# Recognition of a PAS domain-containing protein by a nanobody

The target is a PAS domain-containing protein from Microbispora.

Target sequence: MQLDRANRFVDSVVRSLGDAVIVLGRDLRVLLWSSGAQELWGLRPEEAAGRALHTLDIGLPVETLLPGLRRVLDGDPPGGPQPATMIVDAVNRRGRTARLSITVTPLHEDDASVHGLILVLTAE

Starting nanobody, numbered sequentially along the chain: QVQLQESGGGLVQAGGSLRLSCAASRSNSVILFMNWYRQPPGMQRELVATISNGGSTNYADSVKGRFTISRDRARNTVYLQMNSLKPEDTGVYYCNAIALRRSTGNAYQYWGQGTQVTVSS

Backbone model:
Amino acid sequence: MQLDRANRFVDSVVRSLGDAVIVLGRDLRVLLWSSGAQELWGLRPEEAAGRALHTLDIGLPVETLLPGLRRVLDGDPPGGPQPATMIVDAVNRRGRTARLSITVTPLHEDDASVHGLILVLTAE
Amino acid sequence: QVQLQESGGGLVQAGGSLRLSCAASRSNSVILFMNWYRQPPGMQRELVATISNGGSTNYADSVKGRFTISRDRARNTVYLQMNSLKPEDTGVYYCNAIALRRSTGNAYQYWGQGTQVTVSS
Repeated sequence: MQLDRANRFVDSVVRSLGDAVIVLGRDLRVLLWSSGAQELWGLRPEEAAGRALHTLDIGLPVETLLPGLRRVLDGDPPGGPQPATMIVDAVNRRGRTARLSITVTPLHEDDASVHGLILVLTAE
Repeated sequence: QVQLQESGGGLVQAGGSLRLSCAASRSNSVILFMNWYRQPPGMQRELVATISNGGSTNYADSVKGRFTISRDRARNTVYLQMNSLKPEDTGVYYCNAIALRRSTGNAYQYWGQGTQVTVSS
């Protein structure tokens, strides 16, 4: 079950070239900002990098996401590091509301410690 | 596990060129980003260039127009072409990858050992 779900998640990321992908540090500052994220909100990677996610002044409801982001960073829920999925309504660069499925995956270093998060955002 | 091996560093005169390579080991992980970082003497490591799984690239302002990141998918290798080199480009250059591991769906960050680039005036 978990192995099959993990494979389906990874396959969906591969098939969805151009998905919005955001990589955050433990301080929730942007480390990497994909072309899909640029398409959604109009910020170029150099405009987003280094900034805290909540300061970006985009249509993403970061305050709604924060509890889920912190739970993944802290290793909650029990059972080890698993992607957590949240559904939110967001506003894109053109002012249109989009329902987004956001999968939050812990980012591990070589020693398995969690050093950040990867957010994969897919329109429903 | 993804293992990264850099090569191509060396000593070059200002105005010269170098091409760095980063070979990534084959694995059942999906690489989302390949990055080049550099650490100038006495300074912190800084991001230089990024290439995404889909091929989008981004560069630090200090290297735009002079450096080009590219990928050879068949060899699982990423390159950094560095032209018009300046003494301030001197430092250790590190390859970095962010990948999803298929067995768990978890993401991992990997680093190479670094390759020295020295640009003499």

All structures and binding outcomes here are computational predictions, and none comes from an assay.

## Round 1: R102S and N106V

Both substitutions lie in the binder's CDR3. Arg102 rests on target Val10 and forms a salt bridge with Asp11, while Asn106 lies against target His108.

With this pair, the binder ends up with far weaker predicted binding, and the starting design remains the baseline. The variant cannot be placed reliably on the target. Serine cannot reproduce the salt bridge, a plausible cost, though the valine may also contribute.

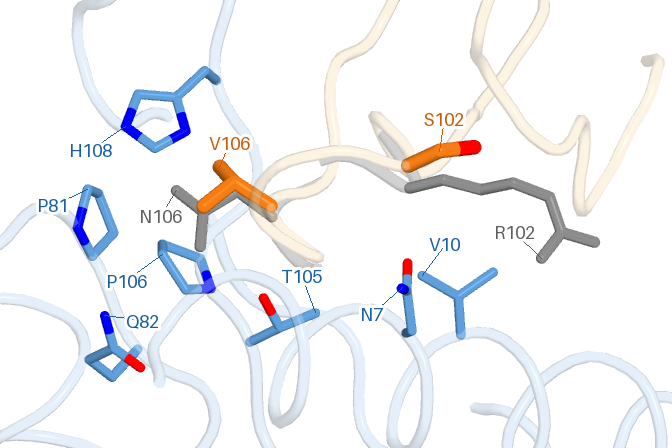
R102S and N106V near target Val10, Pro106 and His108, with old side chains in gray, new ones in orange and target residues in blue. In every panel, a dashed line is a polar contact in that particular model; the text goes by what most predictions agree on, which may be fewer bonds.

## Round 2: F33Y and Q109R

Phe33 in CDR1 sits on target Val21, Val23 and Leu32, a hydrophobic patch of strand residues. Gln109 in CDR3 touches target Leu107, hydrogen-bonds to Glu109 and pairs its backbone with that of His108.

These substitutions raise predicted affinity, and both enter the baseline. Arg109 keeps the backbone pairing and forms a salt bridge with target Glu109. Tyr33 retains target Val21 and Leu32 and trades Val23 for Leu17. Elsewhere, binder Tyr110 meets target Asp110, while binder Ala107 loses a backbone bond to target Pro106. The new charge pair is an attractive explanation, but its effect cannot be separated from the tyrosine's.

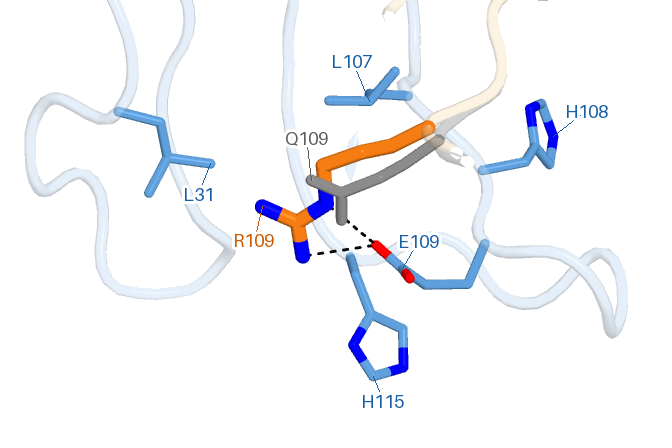
Q109R with target Leu107, His108 and Glu109.

## Round 3: Y33H and I98L

The binder's Tyr33 covers target Leu17, Val21 and Leu32, and Ile98 in CDR3 contacts target Val23.

When these substitutions are introduced into the baseline, predicted binding declines steeply. His33 keeps only target Leu32, and Leu98 meets target Ile118 instead of Val23. A smaller, more polar ring and a differently branched chain probably cover the hydrophobic patch less well. Gains elsewhere, including a salt bridge from binder Arg101 to target Asp111, do not compensate.

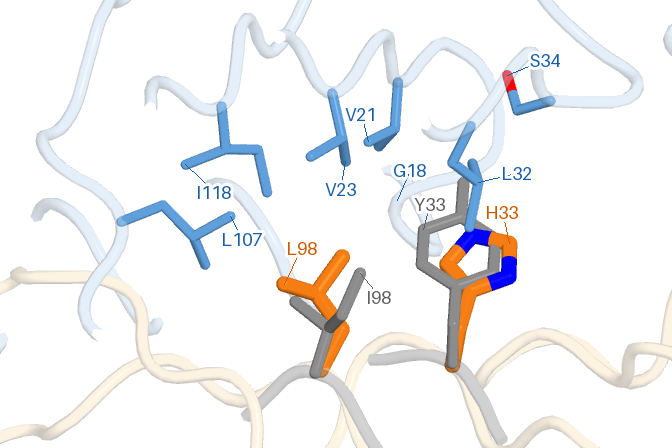
Y33H and I98L among target Val21, Val23, Leu32 and Ile118.

## Round 4: Y33R and L100V

This round replaces binder Tyr33, on target Leu17, Val21 and Leu32, together with Leu100 of CDR3, which leans on Val10 and Val13 of a target helix.

The binder ends up binding much worse in the prediction, with no dependable bound arrangement. Arginine would bring a charge onto a nonpolar surface, and valine has less reach than leucine, so two hydrophobic contacts may be weakened at once.

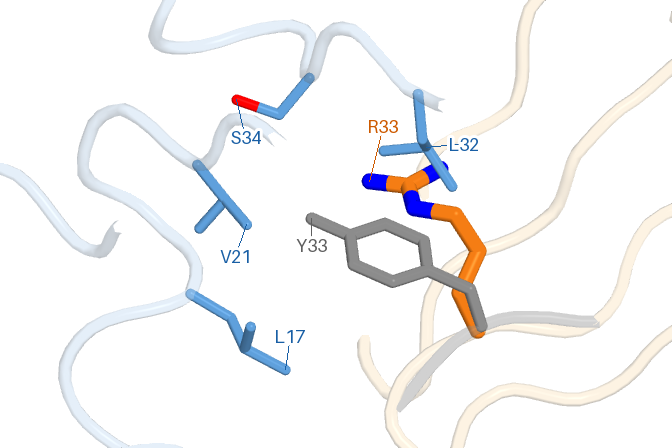
Y33R laid onto the baseline pose, beside target Leu17, Val21 and Leu32.

## Round 5: V30D and N106D

Val30 in CDR1 touches target Val10, and Asn106 in CDR3 touches target His108. Each becomes aspartate.

The effect is to lower predicted affinity, so neither is kept. Asp30 contacts target Val10 and Val14, and Asp106 stays on target His108. Binder Trp111 gains a hydrogen bond to target Glu109, while binder Tyr110 leaves target Asp110. Since contact largely persists, the cost may lie in stripping water from a carboxylate beside the helix valines.

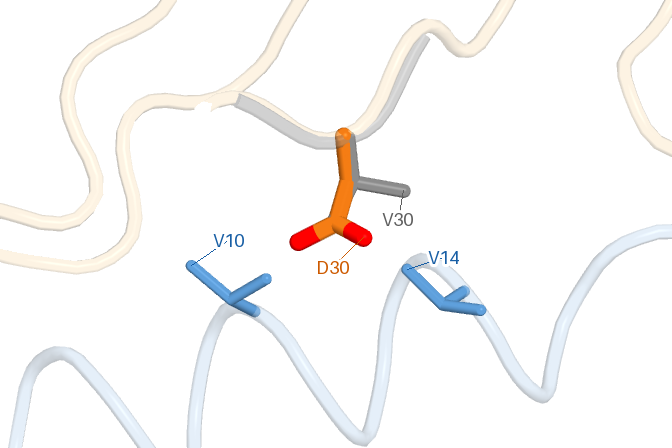
V30D beside target Val10 and Val14.

## Round 6: N35K and R101F

Asn35 in CDR1 only grazes target Leu32, and Arg101 in CDR3 makes similarly light contact with target Val10.

When the pair is introduced, modelled binding falls sharply, and no trustworthy complex emerges. The faint original contacts do not explain so large a loss. Lysine may be poorly tolerated near the hydrophobic patch, or Arg101 may matter in some less direct way.

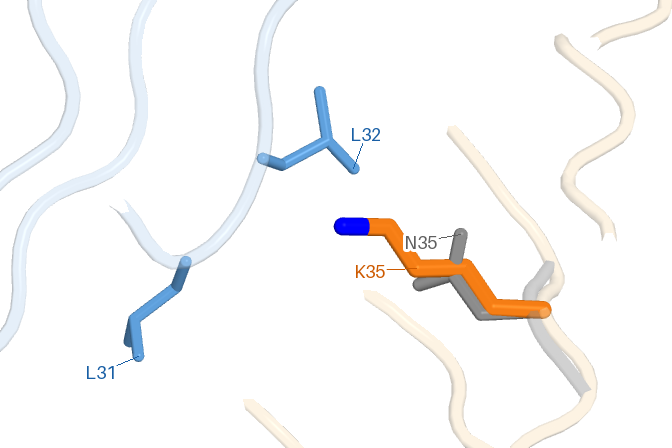
N35K laid onto the baseline pose, near target Leu31 and Leu32.

## Round 7: A107P and R109A

Ala107 and Arg109 of CDR3 both hydrogen-bond to the backbone of target His108. The alanine also nestles against target Leu107 and Ile118, and the arginine pairs with target Glu109.

As for these substitutions, the binder is predicted to end up binding far worse, and its position is unresolved. Proline lacks the amide hydrogen used in strand pairing, and alanine cannot form a salt bridge. Either loss could be responsible.

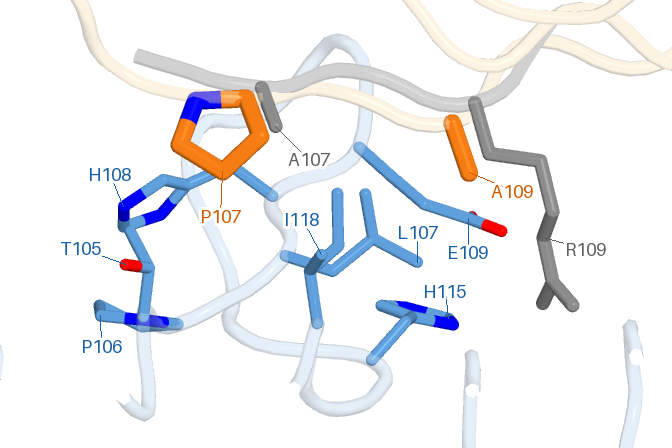
A107P and R109A along target Pro106 to Glu109, with Ile118.

## Round 8: A107P and R109E

Proline again replaces binder Ala107, which pairs with target His108. This time binder Arg109, the partner of target Glu109, becomes glutamate.

The combination greatly lowers computed affinity and gives no convincing docked structure. It would bring two negative charges together while probably disturbing the backbone pairing. Because proline is present again, the cost of the charge reversal alone is unknown.

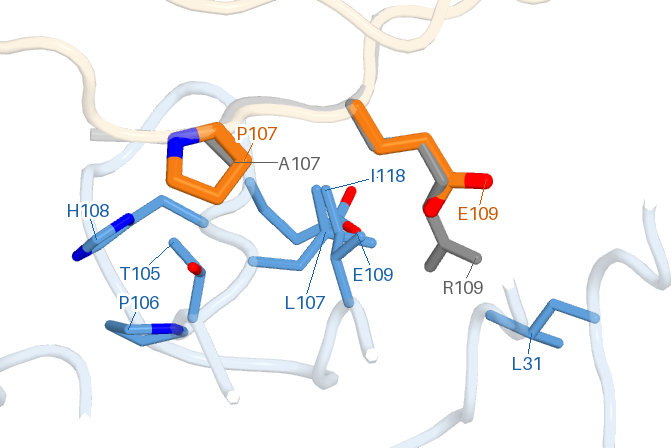
A107P and R109E laid onto the baseline pose, near target Leu107, His108 and Glu109.

## Round 9: Y33F and A107P

Binder Tyr33, on target Leu17, Val21 and Leu32, reverts to phenylalanine. Binder Ala107, against target Leu107, His108 and Ile118, becomes proline, with Arg109 left in place.

With these changes to the baseline, predicted binding drops a long way, again without a settled pose. Phenylalanine was compatible with the starting interface, so suspicion falls mainly on proline, which likely prevents CDR3 from lying along the target strand.

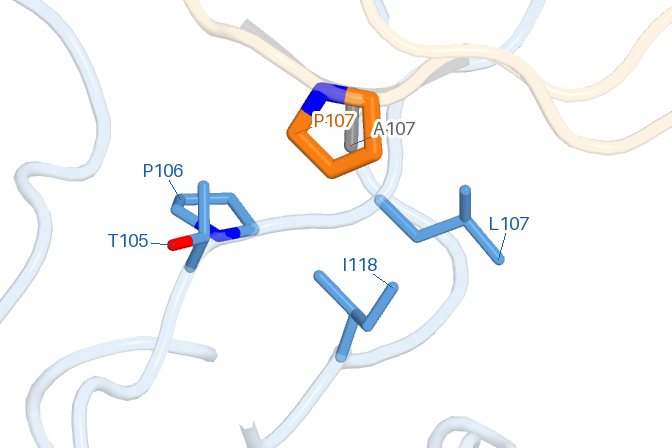
A107P beside target Pro106, Leu107 and Ile118.

## Round 10: N53R and A107G

Asn53 in CDR2 just brushes target Val14 and Leu17. Binder Ala107 holds target His108 through its backbone and rests on Leu107 and Ile118.

The binder ends up with better predicted binding, and both substitutions join the baseline. Arg53 lies against target Val14. Gly107 gives up the alanine's packing but forms backbone bonds with both target Pro106 and His108.

The surrounding contacts shift as well. Binder Leu32 moves from target Val13 and Leu17 to Ile118, binder Leu100 reaches target Phe9, and binder Arg101 pairs with target Asp111, while Tyr33 loses target Val21. Glycine may let the loop settle closer to the strand, although Arg53 could share the credit.

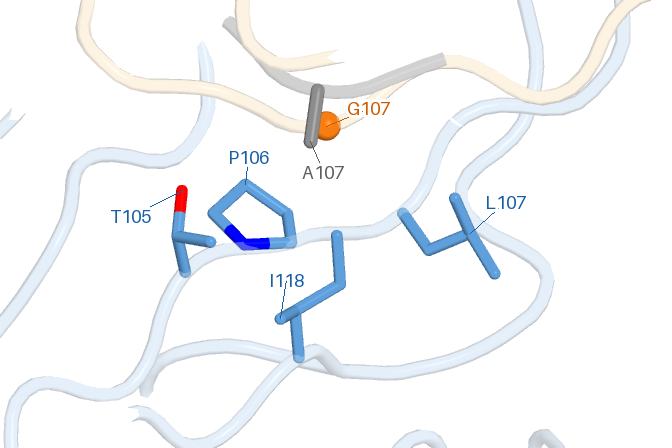
A107G beside target Pro106, Leu107 and Ile118.

## Round 11: N58V and R102T

Asn58 in CDR2 touches target Pro45. Binder Arg102 still lies across target Val10 and pairs with Asp11.

These substitutions lower expected affinity and are dropped. Val58 and Thr102 preserve the packing, but the salt bridge disappears and binder Asn106 loses its hold on target His108. Together with round 1, this suggests that the charge pair with Asp11 is valuable, though neither round isolates it.

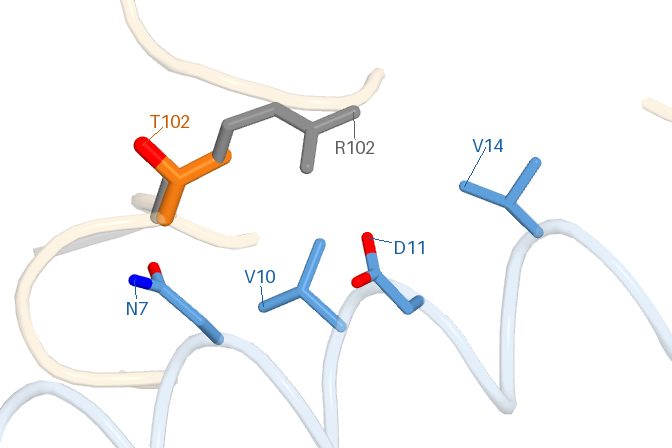
R102T with target Asn7, Val10, Asp11 and Val14.

## Round 12: N58H and R109Y

Binder Asn58 contacts target Pro45, and binder Arg109 engages target Leu107, His108 and Glu109. Both receive aromatic side chains.

When they are introduced, predicted binding declines. His58 touches target Pro45 and Glu46. Tyr109 keeps the backbone pairing and spreads over target Leu31, Leu107 and Glu109, but cannot make the salt bridge. The added packing appears to be a poor exchange for a complementary charge.

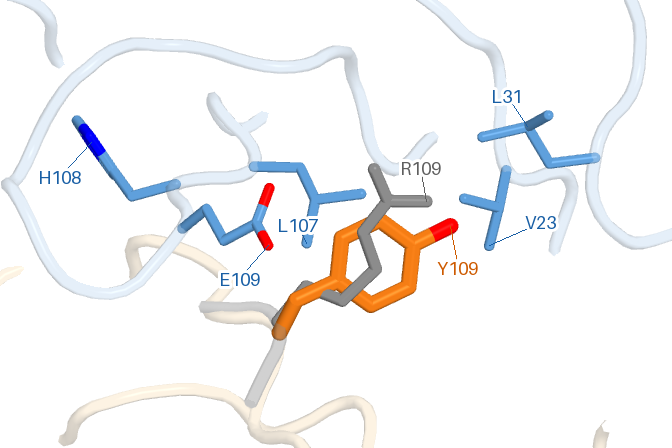
R109Y among target Leu31, Leu107, His108 and Glu109.

## Round 13: S52R and S56K

Two CDR2 serines become long, basic residues. Ser52 has no consistent contact with the target, and Ser56 scarcely reaches target Ser35.

The binder is predicted to end up binding about as well as before, and the baseline stands. Arg52 hydrogen-bonds to the backbone of target Leu17 and Asp19 and touches Ser34, while Lys56 rests on target Ser35. These contacts may only repay the cost of ordering and desolvating two flexible, charged chains.

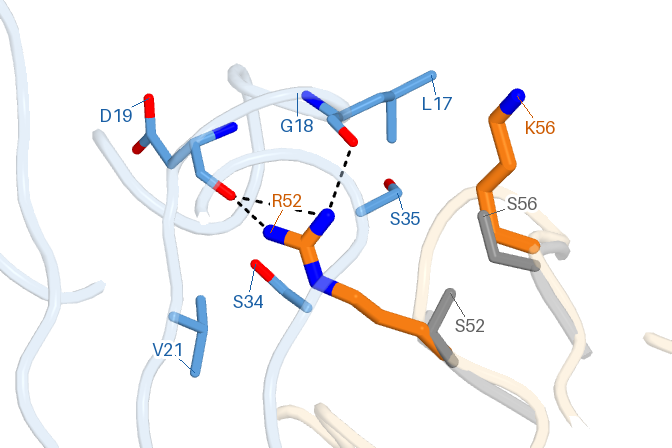
S52R and S56K near target Leu17, Asp19, Ser34 and Ser35.

## Round 14: Y33R and Y110Q

In the present baseline, binder Tyr33 sits on target Leu32, and Tyr110 in CDR3 has only marginal contact with target Asp111.

Replacing the two tyrosines cuts predicted affinity severely and leaves the bound geometry uncertain. Arg33 is shared with round 4, making a charge on the hydrophobic patch the likelier cause, although a role for Tyr110 cannot be excluded.

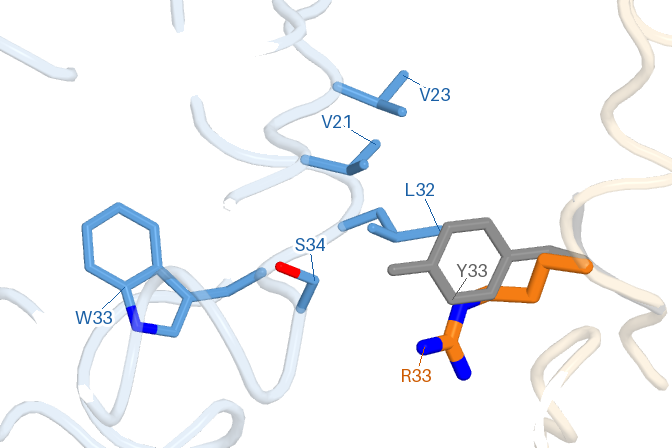
Y33R beside target Val21, Val23 and Leu32.

## Round 15: N58S and N106K

Binder Asn58 touches target Pro45. Binder Asn106 now hydrogen-bonds to target Thr105, His108 and the backbone of Pro81, and lies against Pro106 and His108.

When this pair is introduced, modelled binding holds steady, and the baseline is retained. Ser58 stays on target Pro45. Lys106 bonds to the backbone of target Gly79 and Pro81 and stretches over Gln82, Pro83, Pro106 and His108. It loses the hydrogen bonds to Thr105 and His108, and binder Arg101 parts from target Asp111, so gains and losses seem to cancel.

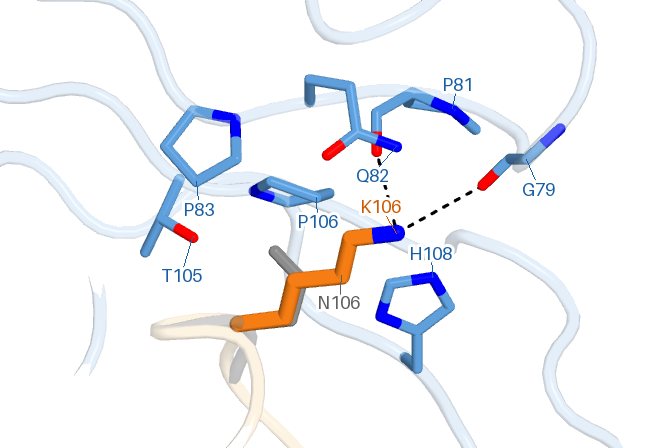
N106K with target Gly79, Pro81, Gln82, Pro83 and His108.

## Round 16: G107F and R109A

Binder Gly107 pairs with the backbone of target Pro106 and His108, and binder Arg109 supplies the salt bridge to target Glu109.

The binder ends up far weaker in the prediction, with no credible placement on the target. A phenyl ring probably crowds the close approach to the strand, while alanine removes the charge pair. Their separate costs are unknown.

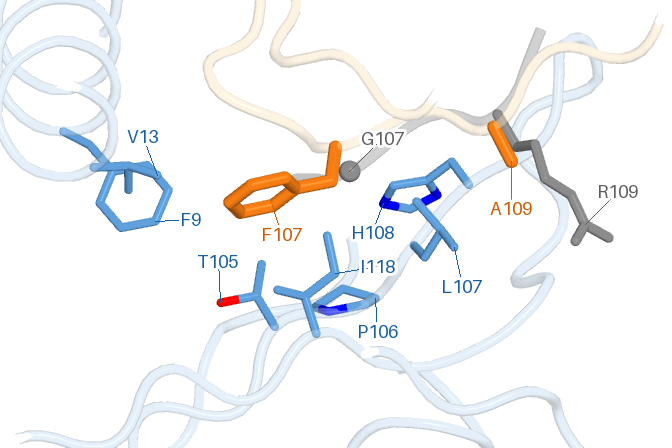
G107F and R109A near target Phe9, Val13, Leu107, His108 and Ile118.

## The resulting design and what the target favors

The best design is that of round 10, carrying F33Y, N53R, A107G and Q109R. It is predicted to bind far better than the starting nanobody, and its interface is modelled with confidence.

Final sequence: QVQLQESGGGLVQAGGSLRLSCAASRSNSVILYMNWYRQPPGMQRELVATISRGGSTNYADSVKGRFTISRDRARNTVYLQMNSLKPEDTGVYYCNAIALRRSTGNGYRYWGQGTQVTVSS

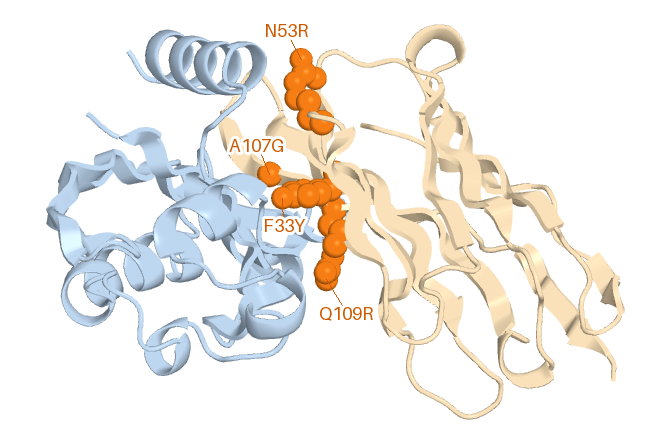
The final complex, with the target in pale blue, the binder in pale orange and the side chains that differ from the start as orange spheres.

The predictions favor a CDR3 that pairs its backbone with target Pro106 and His108. Binder position 107 is best kept small: glycine appears in the best design and alanine is accommodated, whereas every variant with proline or phenylalanine fares far worse. Around this pairing, the models favor arginines at binder positions 109 and 102, facing target Glu109 and Asp11. Binder Arg101 and framework Lys64 add salt bridges to target Asp111 and Glu46, though their value is less clear.

The nonpolar surfaces are predicted to prefer nonpolar partners. These are tyrosine or phenylalanine at binder position 33 and isoleucine at 98 over the strand patch, with binder Val30 and Leu100 against the helix. The results argue against charges at binder positions 30, 33 and 35, and against histidine at 33. Binder positions 52, 56, 58 and 106 accept some polar replacements, but extra contacts there bring no predicted gain. Because every substitution is tested with a partner, these preferences remain inferences.